Designing a minibinder against excisionase

The target is excisionase, a protein that helps integrated genetic elements leave a host chromosome; the sequence shown may be only one domain of it. The site consists mostly of loops, with a few helical residues alongside.

Target sequence: MPYAKITYVPVDESEKAEWCDKDHLIEVWQGLSKGTLTAWLTEMRERPEFKKGVLNPTHKIVFINKEIFKQFVEWKEATRYKSYKK

Starting binder, 94 residues: SYSLKEYIDEILELIDEFAKEFPEIAKEVKKEVKKFIKEAKKEDKKKREELYDKYEDRLKELFRPAVRRSGDISLIVRILQVFAKIHEKIQALQ

Modelled complex:
């Protein structure tokens, strides 16, 4: 069961804005490492269904759509489970 | 394509629009952008890359509270995009 230790824990209702940065994702997705996040954002940019959820206004600064990221995590778990069943 | 002056004019207009919602953050962002431009014009290409990296970090931190409170970050995104274009134009002045 990969990613069984990554769970979403909201930190503050005032943070219900649609977009966030990488530090926020690390904070609210317990167990998510910076390395994993970087790899996942790269994969999101490569996939049509998720790429609109990742905005890079500069090479260094990235904003992530919270809902699209959640959908990506769900897709990763569904795909990993499917691969294990094969 | 835009000249350096046109991008500078654009970013200042965008920051002024941003100031309607986040006036204190806009003030600091404008100051940092103007400081970057002044300092970068005095440096060589390698030093300008180092300056740009530092000012990216400063702008990211200045915008962080606005990102957390805003339902629409399009103006913040555009300001940062124009900032990157300003850097590109300054680097081309070699």
């Amino acid at each position: 069961m990969p990613y069984a230790k990554i769970t979403y824990v909201p930190v503050d209702e005032s943070e219900k804005a649609e977009w966030c940065d990488k530090d926020h994702l690390i904070e609210v997705w317990q167990g998510l490492s910076k390395g994993t996040l970087t790899a996942w954002l790269t994969e999101m940019r490569e996939r049509p269904e998720f790429k609109k959820g990742v905005l890079n206004p500069t090479h260094k600064i990235v904003f992530i759509n919270k809902e699209i990221f959640k959908q990506f995590v769900e897709w990763k778990e569904a795909t990993r489970y499917k691969s294990y069943k094969k | 394509s835009y000249s350096l002056k046109e991008y500078i004019d654009e970013i200042l207009e965008l920051i002024d629009e941003f100031a309607k919602e986040f006036p204190e953050i806009a003030k600091e962002v404008k100051k940092e952008v103007k400081k970057f431009i002044k300092e970068a014009k005095k440096e060589d290409k390698k030093k300008r890359e180092e300056l740009y990296d530092k000012y990216e970090d400063r702008l990211k931190e200045l915008f962080r509270p606005a990102v957390r409170r805003s339902g629409d970050i399009s103006l913040i995104v555009r300001i940062l995009q124009v900032f990157a274009k300003i850097h590109e134009k300054i680097q081309a002045l070699q």

The site includes the target's Trp19, acidic Asp21 and Asp23, and the loop stretch from Leu55 to Phe63, all faced by binder helices 3 and 4. Every structure and outcome here is computed, not measured. Each step changes the parent, meaning the best design so far, and is judged against it.

1. What does E56M/R64E/V77A do? In binder helix 3, Glu56 hydrogen-bonds to the target's Thr58 and Lys60 backbone, and Arg64 forms salt bridges with target Asp21 and Asp23. In helix 4, Val77 touches target Phe63. The combination is computed to be strongly unfavorable, and no reliable complex emerges. Methionine cannot reproduce those hydrogen bonds, and Glu64 would face like charges; either could be responsible.

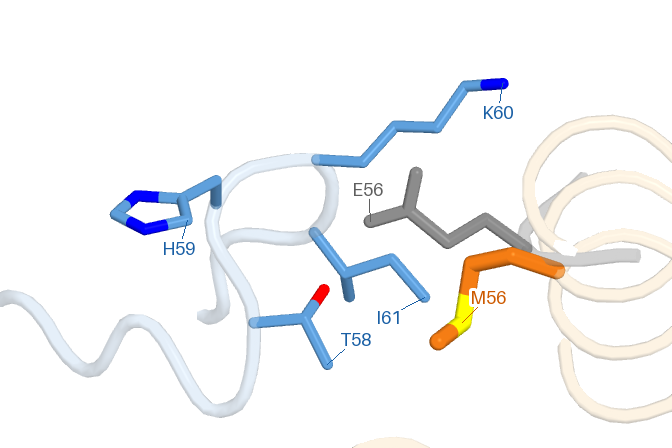
E56M beside target Thr58, Lys60 and Ile61, with the old side chain gray, the new one orange and target residues blue. Throughout, dashed lines are the polar contacts of just the one model drawn; the text follows the consensus of the predictions, so the two can differ.

2. How does V67D/L80M fare? The binder's Val67, in helix 3, rests against target Phe63, while its Leu80, in helix 4, meets Pro57, Ile61 and Phe63. This pair is predicted to impair binding severely, leaving the binder's placement uncertain. Pressing a charged aspartate against an aromatic ring is the likelier cost, though methionine may contribute.

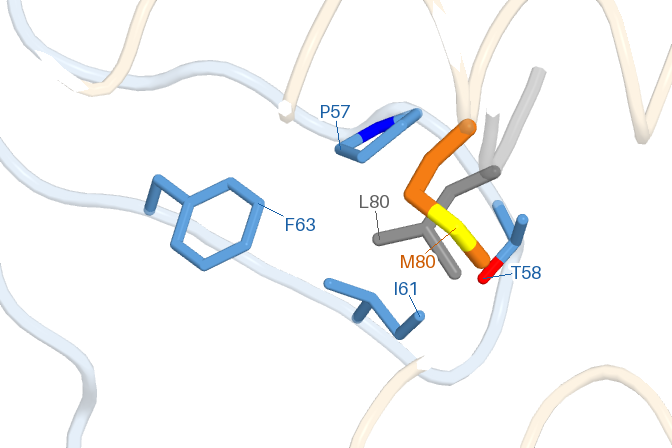
L80M among target Pro57, Thr58, Ile61 and Phe63.

3. What follows from E56Y/D57L? The binder's Glu56 hydrogen-bonds to the target loop, and its neighbor Asp57 forms a salt bridge with target Lys60. The variant comes out far behind in the prediction, without a dependable binding mode. Losing both carboxylates probably leaves this positively charged loop short of partners.

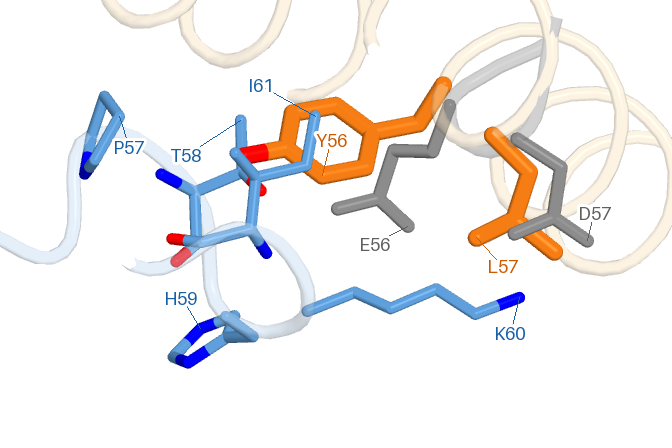
E56Y/D57L laid onto the parent's pose near target Thr58, His59 and Lys60.

4. What is the effect of E56G/I73K? Besides Glu56 and its hydrogen bonds, this changes the binder's Ile73, which lies against target Trp19 and Phe63 from helix 4. It is expected to reduce affinity greatly, and no trustworthy pose is found. Glycine offers the loop no side chain, and lysine brings charge to an aromatic patch; both are plausible causes.

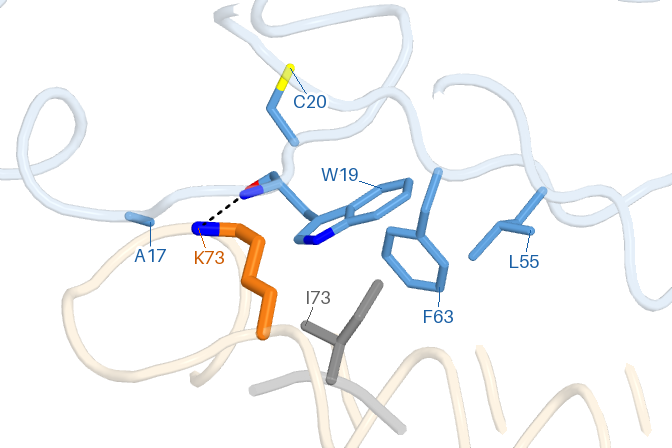
I73K near target Trp19, Leu55 and Phe63.

5. Where does E56L/R64Q/I76F lead? It replaces the binder's hydrogen-bonding Glu56, the Arg64 that pairs with target Asp21 and Asp23, and Ile76, a helix 4 contact for target Phe63. The result is computed to be unfavorable. Leu56 lies against target Thr58 and Lys60 without hydrogen bonds, Gln64 only grazes the aspartates, and Phe76 still meets Phe63. Binder Val77 also reaches Pro57, but nonpolar contact apparently fails to repay the lost polar bonds.

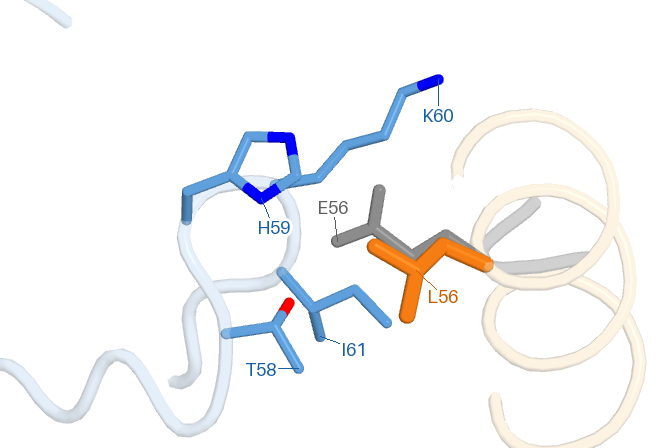
E56L beside target Thr58, Lys60 and Ile61.

6. What about D53S/R68S/L80V? In binder helix 3, Asp53 forms a salt bridge with target Lys60, and Arg68 does so with Glu15 and Glu27; Leu80 touches target Pro57, Ile61 and Phe63. Predicted binding is essentially unchanged, and the parent stays. Ser53 hydrogen-bonds to target Lys60, Ser68 just brushes Ala17, and Val80 trades Phe63 for Thr58. The old salt bridges seem dispensable, although gains and losses could be cancelling.

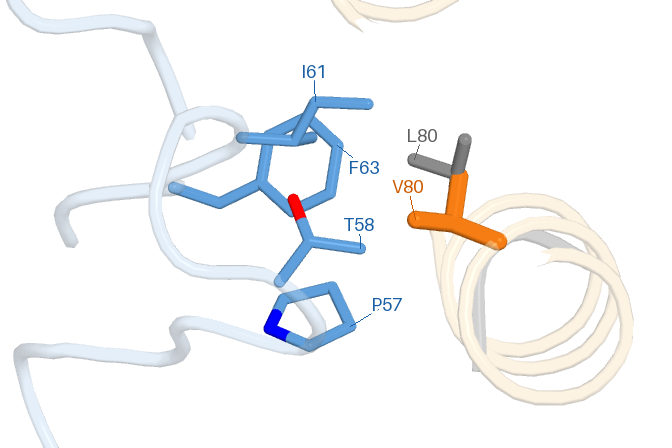
L80V among target Pro57, Thr58, Ile61 and Phe63.

7. How does E10L/K60G/Q81E compare? The binder's Glu10, in helix 1, has no lasting target contact, its own Lys60 in helix 3 leans on target Ile61, and its Gln81 in helix 4 touches Pro57. The variant comes out level in the prediction and is not kept. Leu10 remains out of contact, and Glu81 still meets Pro57. Gly60 nearly loses Ile61, but binder Glu56 now lies against target Thr58 and Ile61, perhaps compensating.

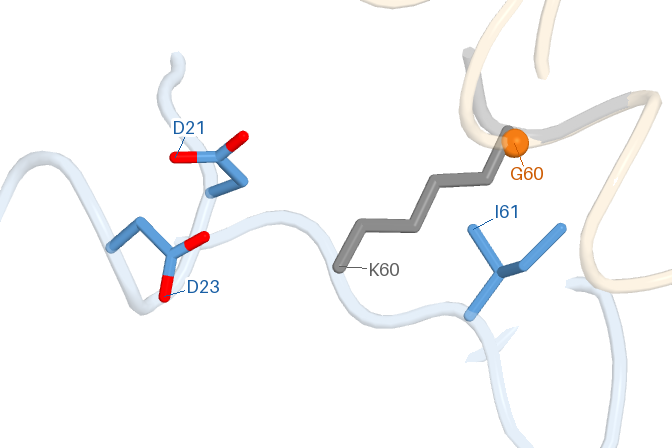
Binder K60G near target Asp21, Asp23 and Ile61.

8. What happens with E56L/V67L/V77A? The binder's Glu56 hydrogen-bonds to the target loop, while Val67 and Val77 both touch target Phe63. These changes are predicted to impair binding. Leu67 spreads across target Trp19, Cys20, Asp21 and Phe63, and Ala77 contacts Leu55 and Pro57 instead of Phe63. Leu56 fits against Thr58, Lys60 and Ile61 but makes no hydrogen bonds, a loss shared with step 5 and a likely cause.

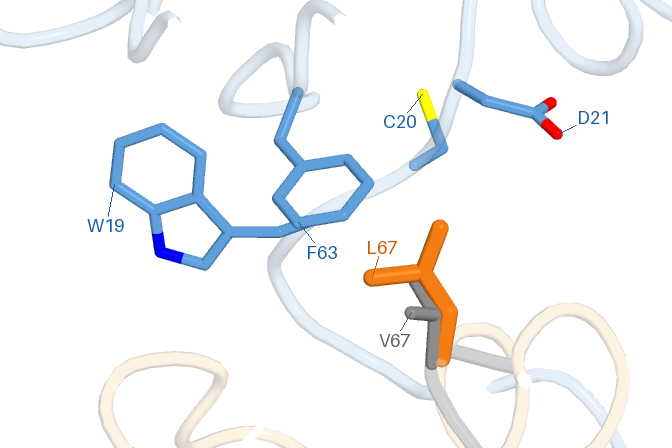
V67L beside target Trp19, Cys20, Asp21 and Phe63.

9. What does E56K/R69Y bring? The binder's Glu56 bonds to target Thr58 and Lys60, whereas Arg69, at the end of helix 3, only skims Ala17. A large drop in affinity is expected, with no convincing complex. Suspicion falls mainly on Lys56, which cannot accept hydrogen bonds as glutamate does and would bring positive charge close to target Lys60.

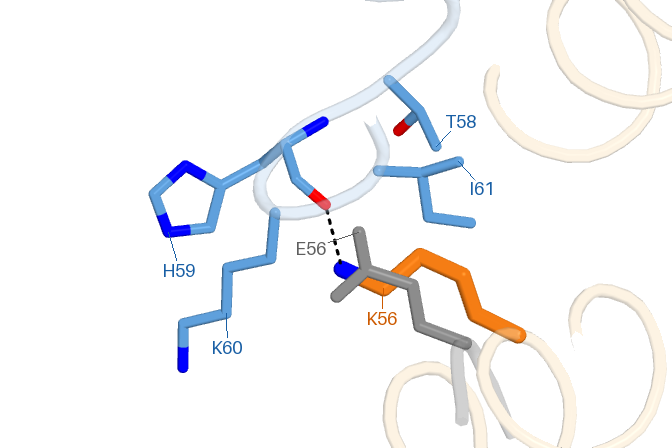
E56K beside target Thr58, His59 and Lys60.

10. How does E56W/D57Q/V67L turn out? The binder's Glu56 and Asp57 both engage target Lys60, and Val67 meets Phe63. The variant falls far behind in the prediction and cannot be placed with confidence. Leu67 was accommodated in step 8, so the loss of both acids, as in step 3, and the bulk of tryptophan are likelier explanations.

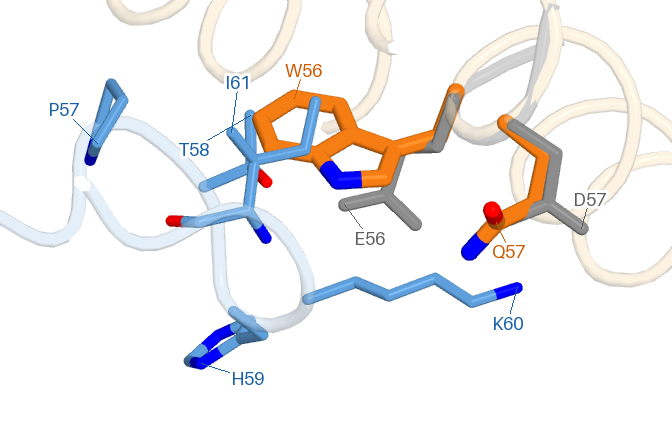
E56W/D57Q laid onto the parent's pose near target Thr58, Lys60 and Ile61.

11. What comes of E56Y/K60S/S70R? Along with the hydrogen-bonding Glu56, it replaces the binder's Lys60, which touches target Ile61, and Ser70, a loop residue in faint contact with target Ala17 and Glu18. The outcome is computed to be highly unfavorable, with the pose unresolved. Position 60 tolerated a small residue in step 7, which points toward Tyr56, though Arg70 cannot be excluded.

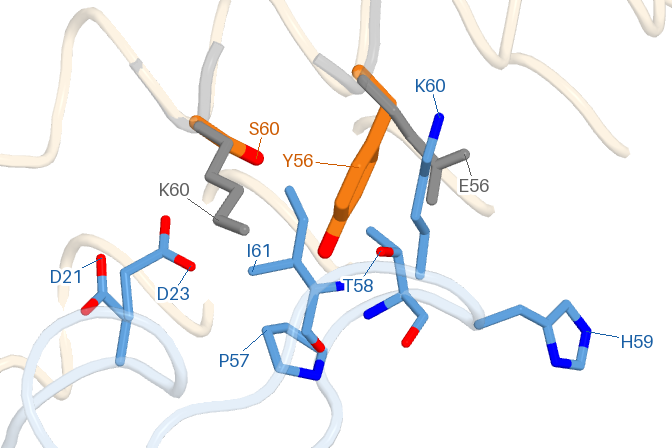
E56Y/K60S laid onto the parent's pose near target Asp21, Thr58, Lys60 and Ile61.

12. What does V77K/L80K do to the interface? Both binder residues touch target Phe63, and Leu80 also meets Pro57 and Ile61. The pair is expected to reduce affinity. The binder shifts: Lys77 finds no steady partner, and Lys80 retains only Pro57. Binder Ile73 loses Phe63, Gln81 loses Pro57, and Glu56 loses its hydrogen bond to the target's Lys60 backbone. This nonpolar surface seems poorly suited to charged side chains.

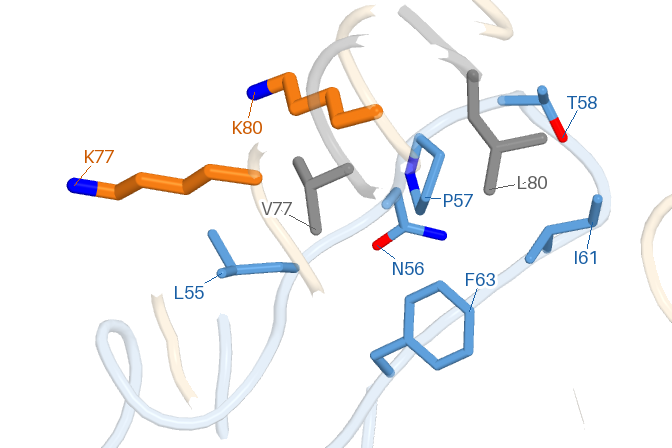
V77K/L80K near target Leu55, Pro57, Ile61 and Phe63.

13. Where does K60G/S70G land? The binder's Lys60 rests on target Ile61, and its Ser70 grazes Ala17 and Glu18. This step is predicted to improve binding, and both changes enter the new parent. The glycines themselves hardly reach the target, but binder Glu56 settles against target Thr58 and Ile61, and Asp53 against target Lys60. Removing the long side chain may let helix 3 fit more snugly. Step 7 gained the same contacts without a predicted benefit, however, so they do not fully explain this result; Gly70 may ease the turn between helices.

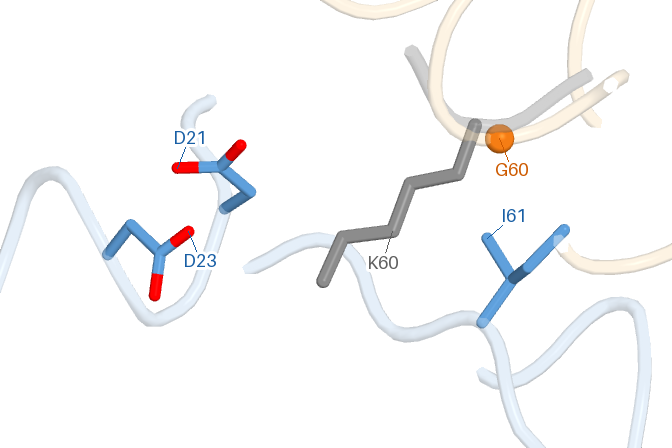
Binder K60G with target Asp21, Asp23 and Ile61.

14. What is the result of E32D/R68Q/A84V? In this parent, Glu32 in helix 2 makes no regular target contact, Arg68 forms a salt bridge with target Glu27, and Ala84 in helix 4 scarcely reaches Thr58. The variant comes out ahead in the prediction and becomes the parent. Asp32 stays out of contact, and Gln68 only brushes target Ser14 and Ala17. Val84 now sits against Thr58, as does Leu80, while binder Arg64 loses its bridge to Asp23 and Asp53 lies less closely against target Lys60. Fuller packing around Thr58 plausibly outweighs these losses, but no change is tested alone.

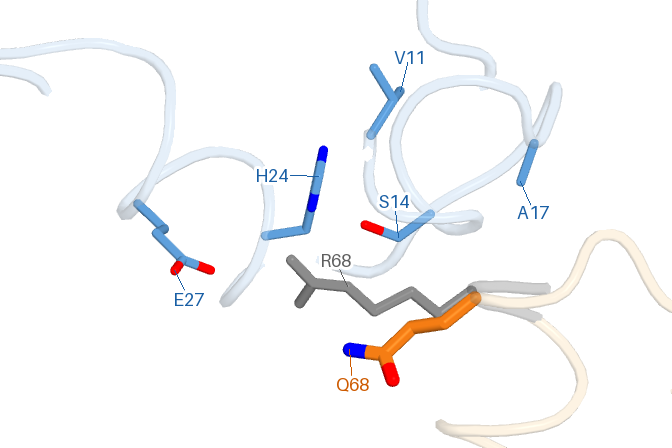
R68Q near target Ser14, Ala17 and Glu27.

15. How does Y2L/V82T/I90L perform? The binder's Tyr2 lies in the N-terminal loop and Val82 and Ile90 in helix 4, none in steady contact with the target. The step is computed to be neutral, so the parent remains. The replacements make no lasting contacts either, which probably explains the indifference.

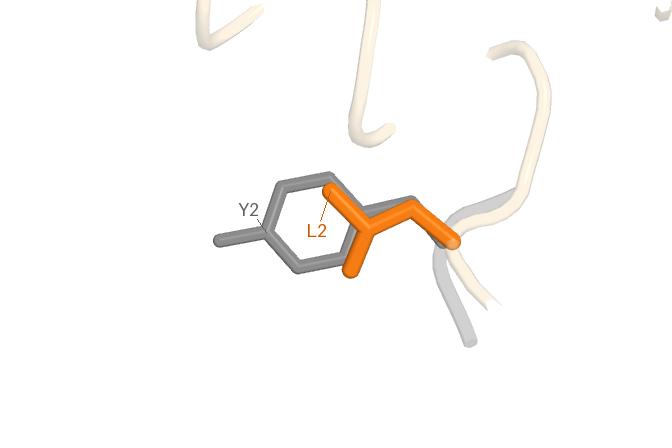
Y2L, with no target residue close enough to be drawn.

16. What does R64Q/V77M yield? The binder's Arg64 lies against target Asp21 and forms a salt bridge with it, while Val77 now touches Leu55, Pro57 and Phe63. The pair is predicted to impair binding. Met77 keeps the same partners, but Gln64 hardly reaches Asp21. As in step 5, the missing salt bridge is a likely cost, though methionine may also fit less well.

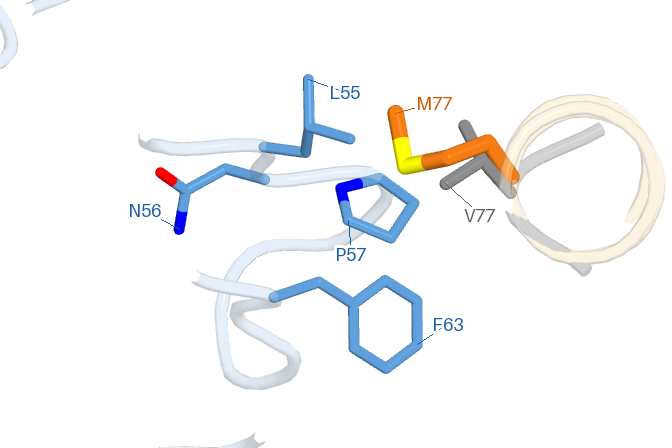
V77M beside target Leu55, Pro57 and Phe63.

The best design is the one from step 14, carrying E32D/K60G/R68Q/S70G/A84V. It comes out far ahead of the start in the prediction, with a confidently modelled interface.

Final binder: SYSLKEYIDEILELIDEFAKEFPEIAKEVKKDVKKFIKEAKKEDKKKREELYDKYEDRLGELFRPAVQRGGDISLIVRILQVFVKIHEKIQALQ

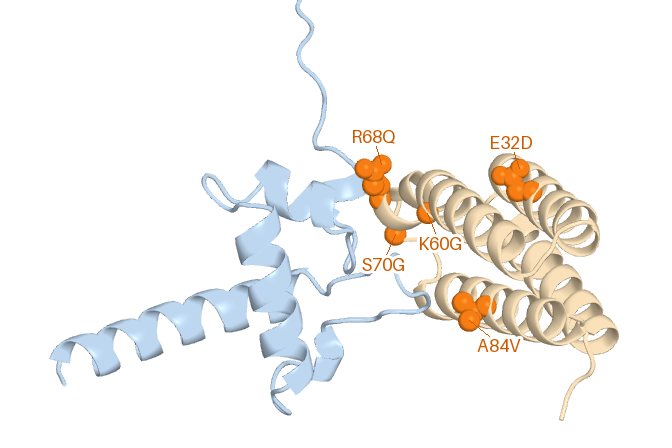
The whole final complex, with the target pale blue, the binder pale orange and side chains that differ from the start as orange spheres.

The predictions favor a binder that combines polar anchors with a nonpolar face. The clearest preference is for glutamate at binder position 56, hydrogen-bonding to target Thr58 and the backbone of His59 and Lys60. Every variant replacing it falls behind, although each also carries other changes. Binder Asp53 and Asp57 pair with target Lys60, with serine apparently tolerated at 53, and Arg64 supplies a positive partner for target Asp21.

Binder Val67, Ile73, Ile76, Val77 and Leu80 cover target Phe63 and, between them, Trp19, Leu55, Pro57 and Ile61, while Val84 extends the packing to Thr58. The predictions favor aliphatic side chains at these positions, accept glycine at 60 and 70, and show no need for a salt bridge from 68. They argue against charges on the nonpolar face, against giving up the acids at 56 and 57, and against neutralizing or reversing the charge at 64.